# Nanobody changes on a helical face of HigB

The nanobody covers a helical surface of the bacterial mRNA interferase HigB, where tyrosines and aliphatic side chains lie among charged residues. All structures and binding outcomes here come from computer prediction, and none has been measured at the bench.

Target sequence: MGETILRIISKKKLRDYYLSNVQAEIPLTERYYKMLDAKAANIFELRQVFNSVDSVYGYTVFNVGGNNYRLITAIHYNTQTCYVRTIWTHAEYDKSINKDKLKRGDL

Starting nanobody: QVQLVESGGGLVQAGGSLRLSCAASGRIIIFYVMGWYRQAPGKQRELVAAITYDGRTKYGDFVKGRFTISRGNAKNTVYLQMNSLSVEDTAVYYCAAMEPLSGIGDLDDESDYAYWGQGTQVTVSS

A model of the two together, with the target as the first chain:
Amino acid sequence: MGETILRIISKKKLRDYYLSNVQAEIPLTERYYKMLDAKAANIFELRQVFNSVDSVYGYTVFNVGGNNYRLITAIHYNTQTCYVRTIWTHAEYDKSINKDKLKRGDL
Amino acid sequence: QVQLVESGGGLVQAGGSLRLSCAASGRIIIFYVMGWYRQAPGKQRELVAAITYDGRTKYGDFVKGRFTISRGNAKNTVYLQMNSLSVEDTAVYYCAAMEPLSGIGDLDDESDYAYWGQGTQVTVSS
Repeated sequence: MGETILRIISKKKLRDYYLSNVQAEIPLTERYYKMLDAKAANIFELRQVFNSVDSVYGYTVFNVGGNNYRLITAIHYNTQTCYVRTIWTHAEYDKSINKDKLKRGDL
Repeated sequence: QVQLVESGGGLVQAGGSLRLSCAASGRIIIFYVMGWYRQAPGKQRELVAAITYDGRTKYGDFVKGRFTISRGNAKNTVYLQMNSLSVEDTAVYYCAAMEPLSGIGDLDDESDYAYWGQGTQVTVSS
């Protein structure tokens, strides 16, 4: 009952990204800590916790830092585990090659 | 790059108080773990106090309730209030910082602190 719902794998990917993308440090760190405290059994409940999150081809995609970043994850609700796949800028997310990666599950 | 600059050290009589400040520049430290370490001549550097982004604290056993670490996030600064000082508290006091999402959550693991100030001398006379 008092334990965190989401185990996040891995914070290293988040840290590596913001070491190369300094403007992402605060928003990714804030999102990480909010996700650790989140309780959600499905995407509908997750949307009650996070303002902008969508299910896209089996991935769970968060808006982070307002409109600046997309955090691409795979969430296994039965084990309450969140796998960080990649972080894209908004512009990167909109590229057709990256949308194709989402469709194919190539993350 | 984070730069840490300590201030507030000096000479104080036993039983007195000092307030140390650590001003950070280069990055906003709101999510950093911040710590104070001290080193007396010929001794190993030891944790005095650490504070997480959400206010959880750890103190060295020798503190015994006399010191309080706090954050001034609006000023990008961390503080150490030191009361009931004794001669054994004489040391150079260092501010240290741990980047967000680094380390394994042990607040007193010195190797997890990537940034260090130059230190400020605290001298307690009897």

Residues are numbered sequentially along each chain, not by an antibody scheme. Every change is in the binder. Each mutant is built on and compared with the reference, meaning the best design so far.

## p.Glu99Pro

This CDR3 change is predicted to be harmful and is not kept. Binder Glu99 only grazes target Arg15, Tyr18 and Leu19. Proline removes a negative charge near the arginine and restricts the backbone. Either could matter, but the mutant has no reliable pose to show which.

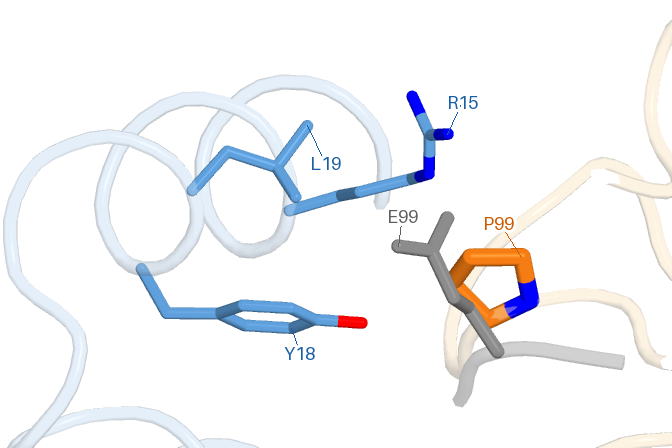
The p.Glu99Pro change, with the old side chain in gray, the new one in orange and target Arg15, Tyr18 and Leu19 in blue. Only one of the repeated predictions is pictured each time, with dashes for its possible hydrogen bonds; some don't hold up in repeat predictions, and the text doesn't count them.

## p.Phe31Asn and p.Pro100Ala

With these changes in CDR1 and CDR3, the modelled interaction gets much weaker. In the reference, binder Phe31 lies against target Ile26, Thr29, Glu30 and Tyr33. Binder Pro100 rests on target Tyr18, Glu25 and Thr29, and its backbone hydrogen bonds to Tyr18. The smaller replacements probably give up packing, though the mutant cannot be placed confidently and neither change can be blamed alone.

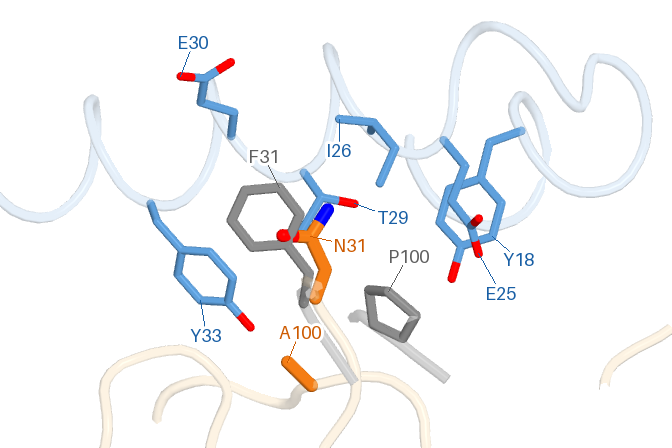
The p.Phe31Asn and p.Pro100Ala changes laid onto the reference pose, with target Tyr18, Glu25, Ile26, Thr29, Glu30 and Tyr33.

## p.Tyr53Phe and p.Ser102Leu

The pair weakens the predicted interaction, so the reference stands. Binder Tyr53, in CDR2, leans on target Tyr33, while binder Ser102, in CDR3, brushes target Lys11 and Arg15. Both changes remove a hydroxyl, and leucine adds nonpolar bulk beside charged groups. The new contacts are uncertain.

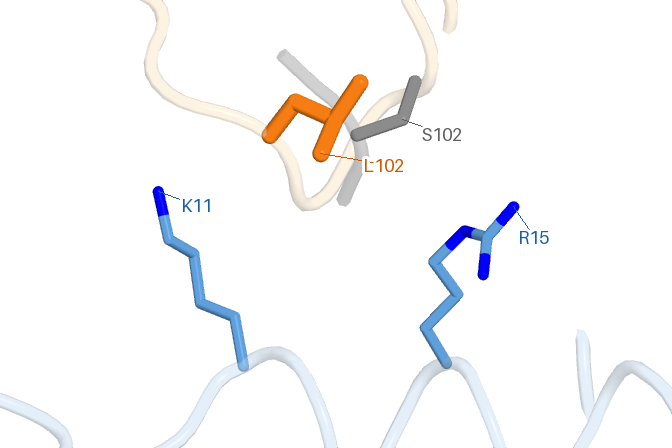
The p.Ser102Leu change beside target Lys11 and Arg15.

## p.Ser102Phe

Phenylalanine here is expected to be harmful and is dropped. The small binder serine sits just within reach of target Lys11 and Arg15. A large aromatic ring may fit poorly at this charged edge, although no dependable pose confirms that.

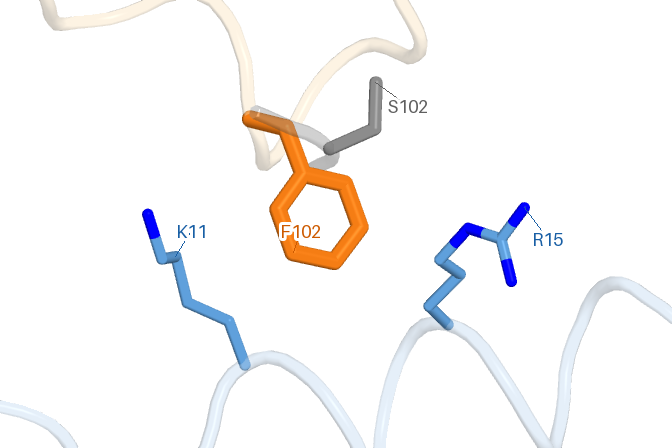
The p.Ser102Phe change with target Lys11 and Arg15.

## p.Tyr53Arg and p.Ser102Pro

Modelled binding gets weaker with this pair, and neither change is kept. Arginine replaces the binder ring that meets target Tyr33 with a flexible, charged chain. Proline constrains CDR3 near target Lys11 and Arg15. The mutant's placement is unclear, and the two effects cannot be separated.

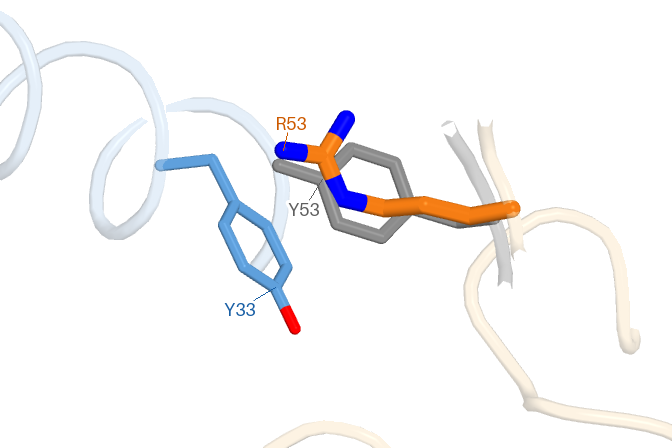
The p.Tyr53Arg change next to target Tyr33.

## p.Glu99His

Histidine at this position is predicted to be harmful, leaving the reference as it is. Like proline, it removes the acid that lightly contacts target Arg15, Tyr18 and Leu19. Lost attraction to Arg15 would fit both results in the starting background, but neither mutant yields trustworthy contacts.

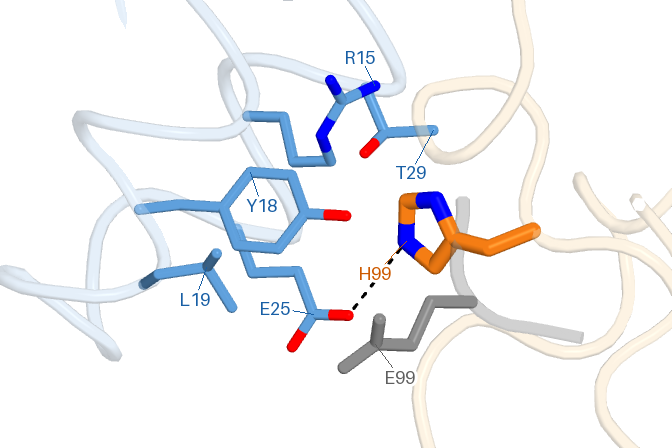
The p.Glu99His change among target Arg15, Tyr18, Leu19, Glu25 and Thr29.

## p.Phe31Lys and p.Gly103Glu

Together these make the modelled interaction far weaker and are discarded. Lysine puts a charge where the binder's ring covers target Ile26, Thr29, Glu30 and Tyr33. Glutamate replaces a flexible CDR3 glycine that skims target Lys11. No clear pose emerges. Both mutants lacking Phe31 fare very poorly, which suggests that the ring matters, but each carries a second change.

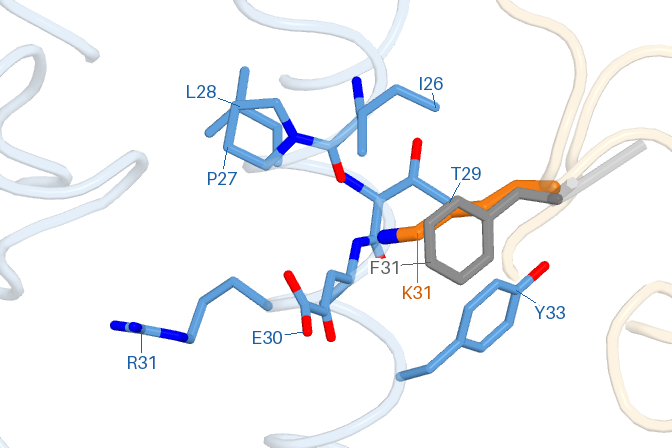
The p.Phe31Lys change laid onto the reference pose, with target residues including Ile26, Thr29, Glu30 and Tyr33.

## p.Ser102Leu

On its own, this change is predicted to be harmful and is set aside. It therefore needs no help from p.Tyr53Phe to cause a loss. Its contacts cannot be assigned, but the leucine and phenylalanine results together suggest that hydrophobic bulk suits the spot beside target Lys11 and Arg15 less well than serine does.

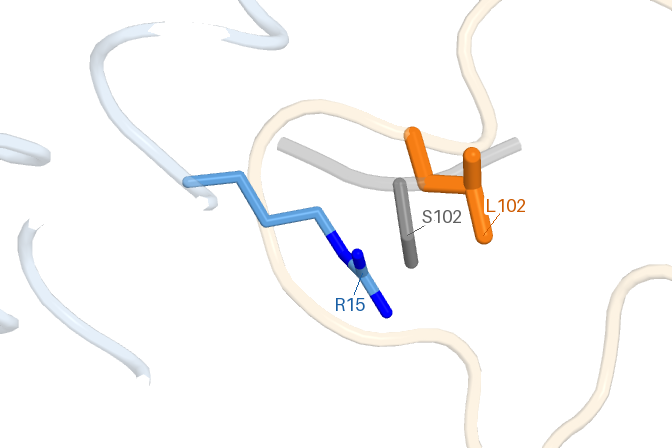
The p.Ser102Leu change near target Arg15.

## p.Tyr53His

This CDR2 change is predicted to be helpful, and the mutant becomes the reference. Binder His53 sits against target Tyr33, just as the tyrosine does before the change. A smaller ring that remains flat and aromatic may fit better there, but the contacts alone do not explain the gain.

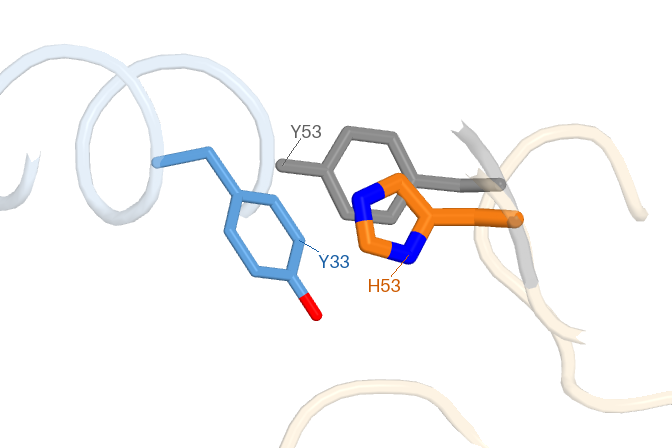
The p.Tyr53His change next to target Tyr33.

## p.Ile104Thr

The modelled interaction gets stronger with this CDR3 change, which joins p.Tyr53His in the reference. Neither isoleucine nor threonine keeps a consistent contact with HigB. However, binder Leu101 regains packing against target Tyr18, a contact also present in the starting design. The smaller, more polar residue may act indirectly, by altering how the loop settles.

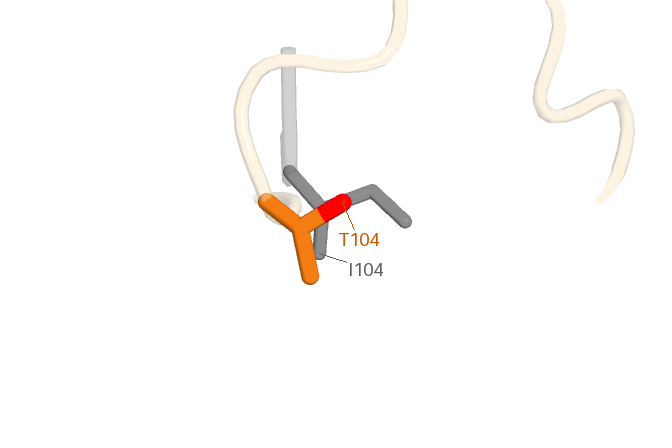
The p.Ile104Thr change, with no target residue near enough to draw.

## p.Pro100Leu

Leucine here is predicted to be very harmful and is not adopted. Binder Pro100 nestles against target Tyr18, Glu25 and Thr29, with a backbone hydrogen bond to Tyr18. Leucine is bulkier and lacks proline's backbone constraint, so it plausibly disturbs both fit and loop shape. The mutant has no convincing docked position.

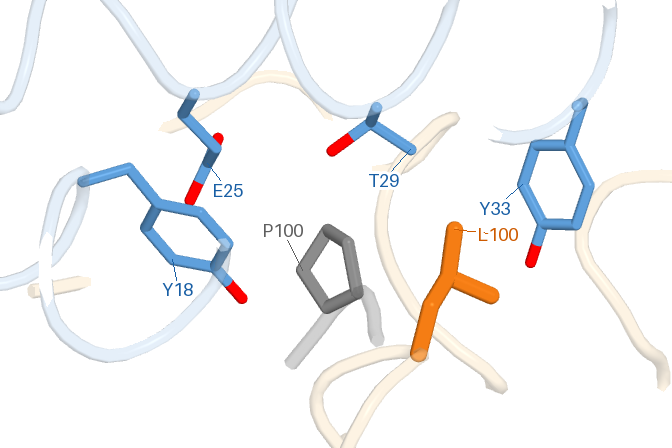
The p.Pro100Leu change laid onto the reference pose, with target Tyr18, Glu25, Thr29 and Tyr33.

## p.Met98Ile and p.Glu99Pro

These neighbouring CDR3 changes strengthen the modelled interaction, and both enter the reference. Binder position 98 has no lasting target contact before or after. Binder Glu99 by this stage forms a salt bridge with target Arg15, whereas Pro99 only brushes target Tyr18. The backbone hydrogen bond from binder Gly103 to target Lys11 also disappears.

These losses do not explain the gain. A branched isoleucine followed by proline might hold the loop in a useful shape. Because p.Glu99Pro alone is predicted to be harmful in the starting design, the difference could lie with Ile98, the changes already adopted, or both.

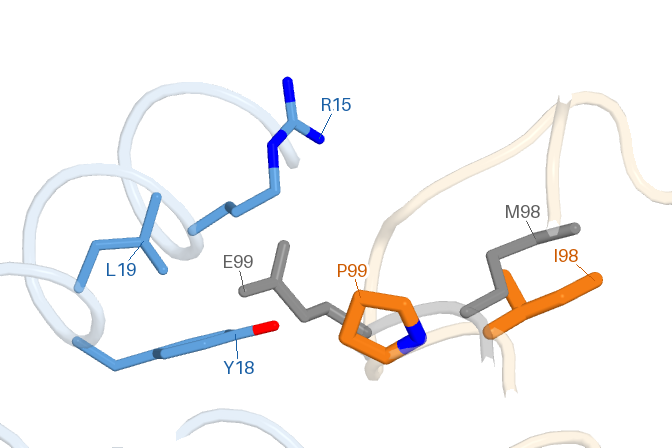
The p.Met98Ile and p.Glu99Pro changes with target Arg15, Tyr18 and Leu19.

## p.Pro100Leu alongside Ile98 and Pro99

Repeated on the updated reference, this change again makes predicted binding much weaker and is rejected. Binder Pro100 has the same packing and the same hydrogen bond to target Tyr18 as before, while the leucine mutant cannot be reliably positioned. A proline next door apparently does not substitute for it.

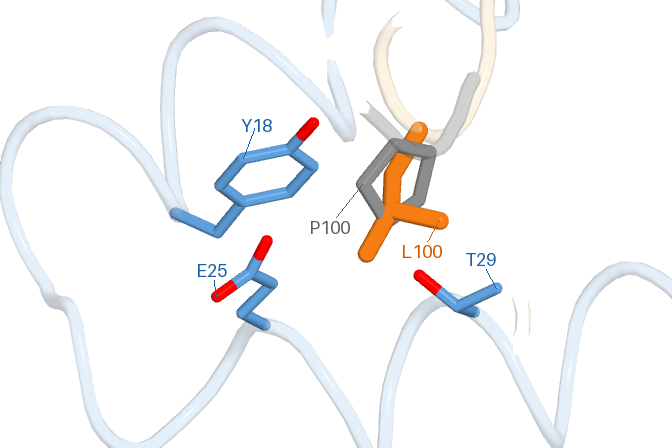
The p.Pro100Leu change with target Tyr18, Glu25 and Thr29.

## p.Ile28Pro

This CDR1 change is predicted to be harmless, but it brings no clear gain and the reference keeps Ile28. Both side chains lie against target Ile26, which suggests that either nonpolar shape can supply this contact.

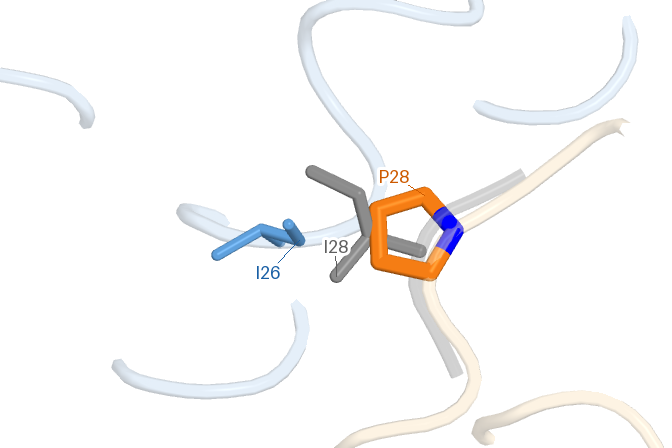
The p.Ile28Pro change beside target Ile26.

## p.Leu101Phe

The modelled interaction stays about the same with this CDR3 change, so leucine remains. Binder Leu101 fits against target Lys11, Leu14, Tyr18 and Tyr32, and its backbone hydrogen bonds to target Arg15. Phenylalanine preserves all of this and adds packing against target Arg15 and Thr29. The site seems to accommodate the ring without benefiting from the wider contact.

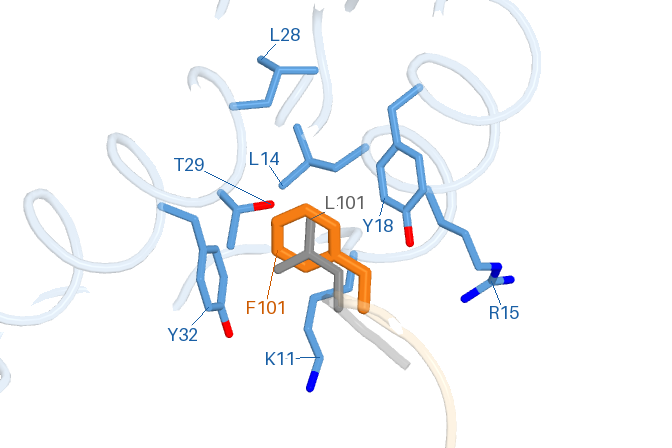
The p.Leu101Phe change among target Lys11, Leu14, Arg15, Tyr18, Leu28, Thr29 and Tyr32.

## p.Leu101Trp

Tryptophan is predicted to be very harmful here and is not kept. The site lined by target Lys11, Leu14, Tyr18 and Tyr32 accepts leucine or phenylalanine, so the larger indole probably exceeds the available room. With the mutant's pose in doubt, crowding remains an inference.

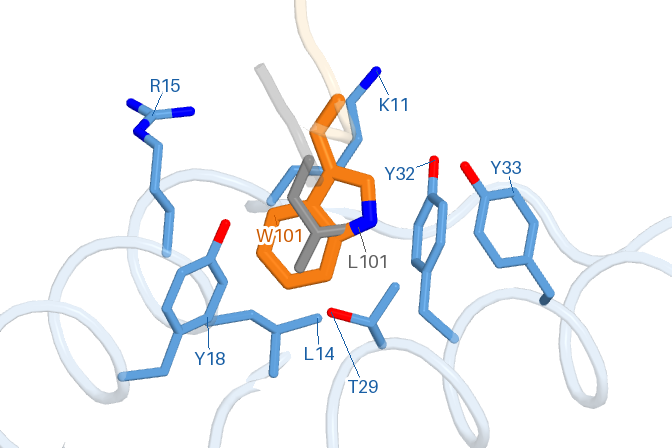
The p.Leu101Trp change among target Lys11, Leu14, Arg15, Tyr18, Thr29, Tyr32 and Tyr33.

## The resulting design

The best design overall carries p.Tyr53His, p.Met98Ile, p.Glu99Pro and p.Ile104Thr. Its modelled interaction is far stronger than that of the starting nanobody, and its interface is predicted with moderate confidence.

Final nanobody: QVQLVESGGGLVQAGGSLRLSCAASGRIIIFYVMGWYRQAPGKQRELVAAITHDGRTKYGDFVKGRFTISRGNAKNTVYLQMNSLSVEDTAVYYCAAIPPLSGTGDLDDESDYAYWGQGTQVTVSS

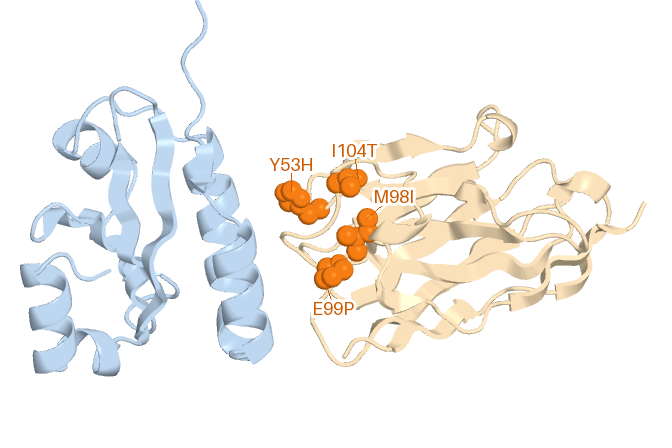
The whole final complex, with HigB in pale blue, the nanobody in pale orange and the side chains that differ from the start as orange spheres.

## What HigB wants from a binder

The predictions favor nonpolar packing from CDR3 and CDR1, bordered by polar contacts. In CDR3, that means proline at 100 against target Tyr18, Glu25 and Thr29, and leucine or phenylalanine at 101 against target Lys11, Leu14, Tyr18 and Tyr32. The backbones of these two positions hydrogen bond to target Tyr18 and Arg15, respectively.

In CDR1, the favored design keeps Phe31 over the patch from target Ile26 to Tyr33, and position 28 accepts isoleucine or proline. Target Glu25 takes a salt bridge from binder Arg27 and a hydrogen bond from binder Tyr32, though no mutant tests either. In CDR2, histidine at 53 is preferred to tyrosine against target Tyr33.

CDR3 residues with little direct contact also count: the predictions favor Thr104 and, in this background, Ile98 paired with Pro99. They argue against leucine at 100, tryptophan at 101, bulky hydrophobic residues at 102, and a lone proline or histidine at 99 in the starting loop. Less certainly, since the evidence comes from paired changes, they also disfavor a polar or charged replacement for binder Phe31.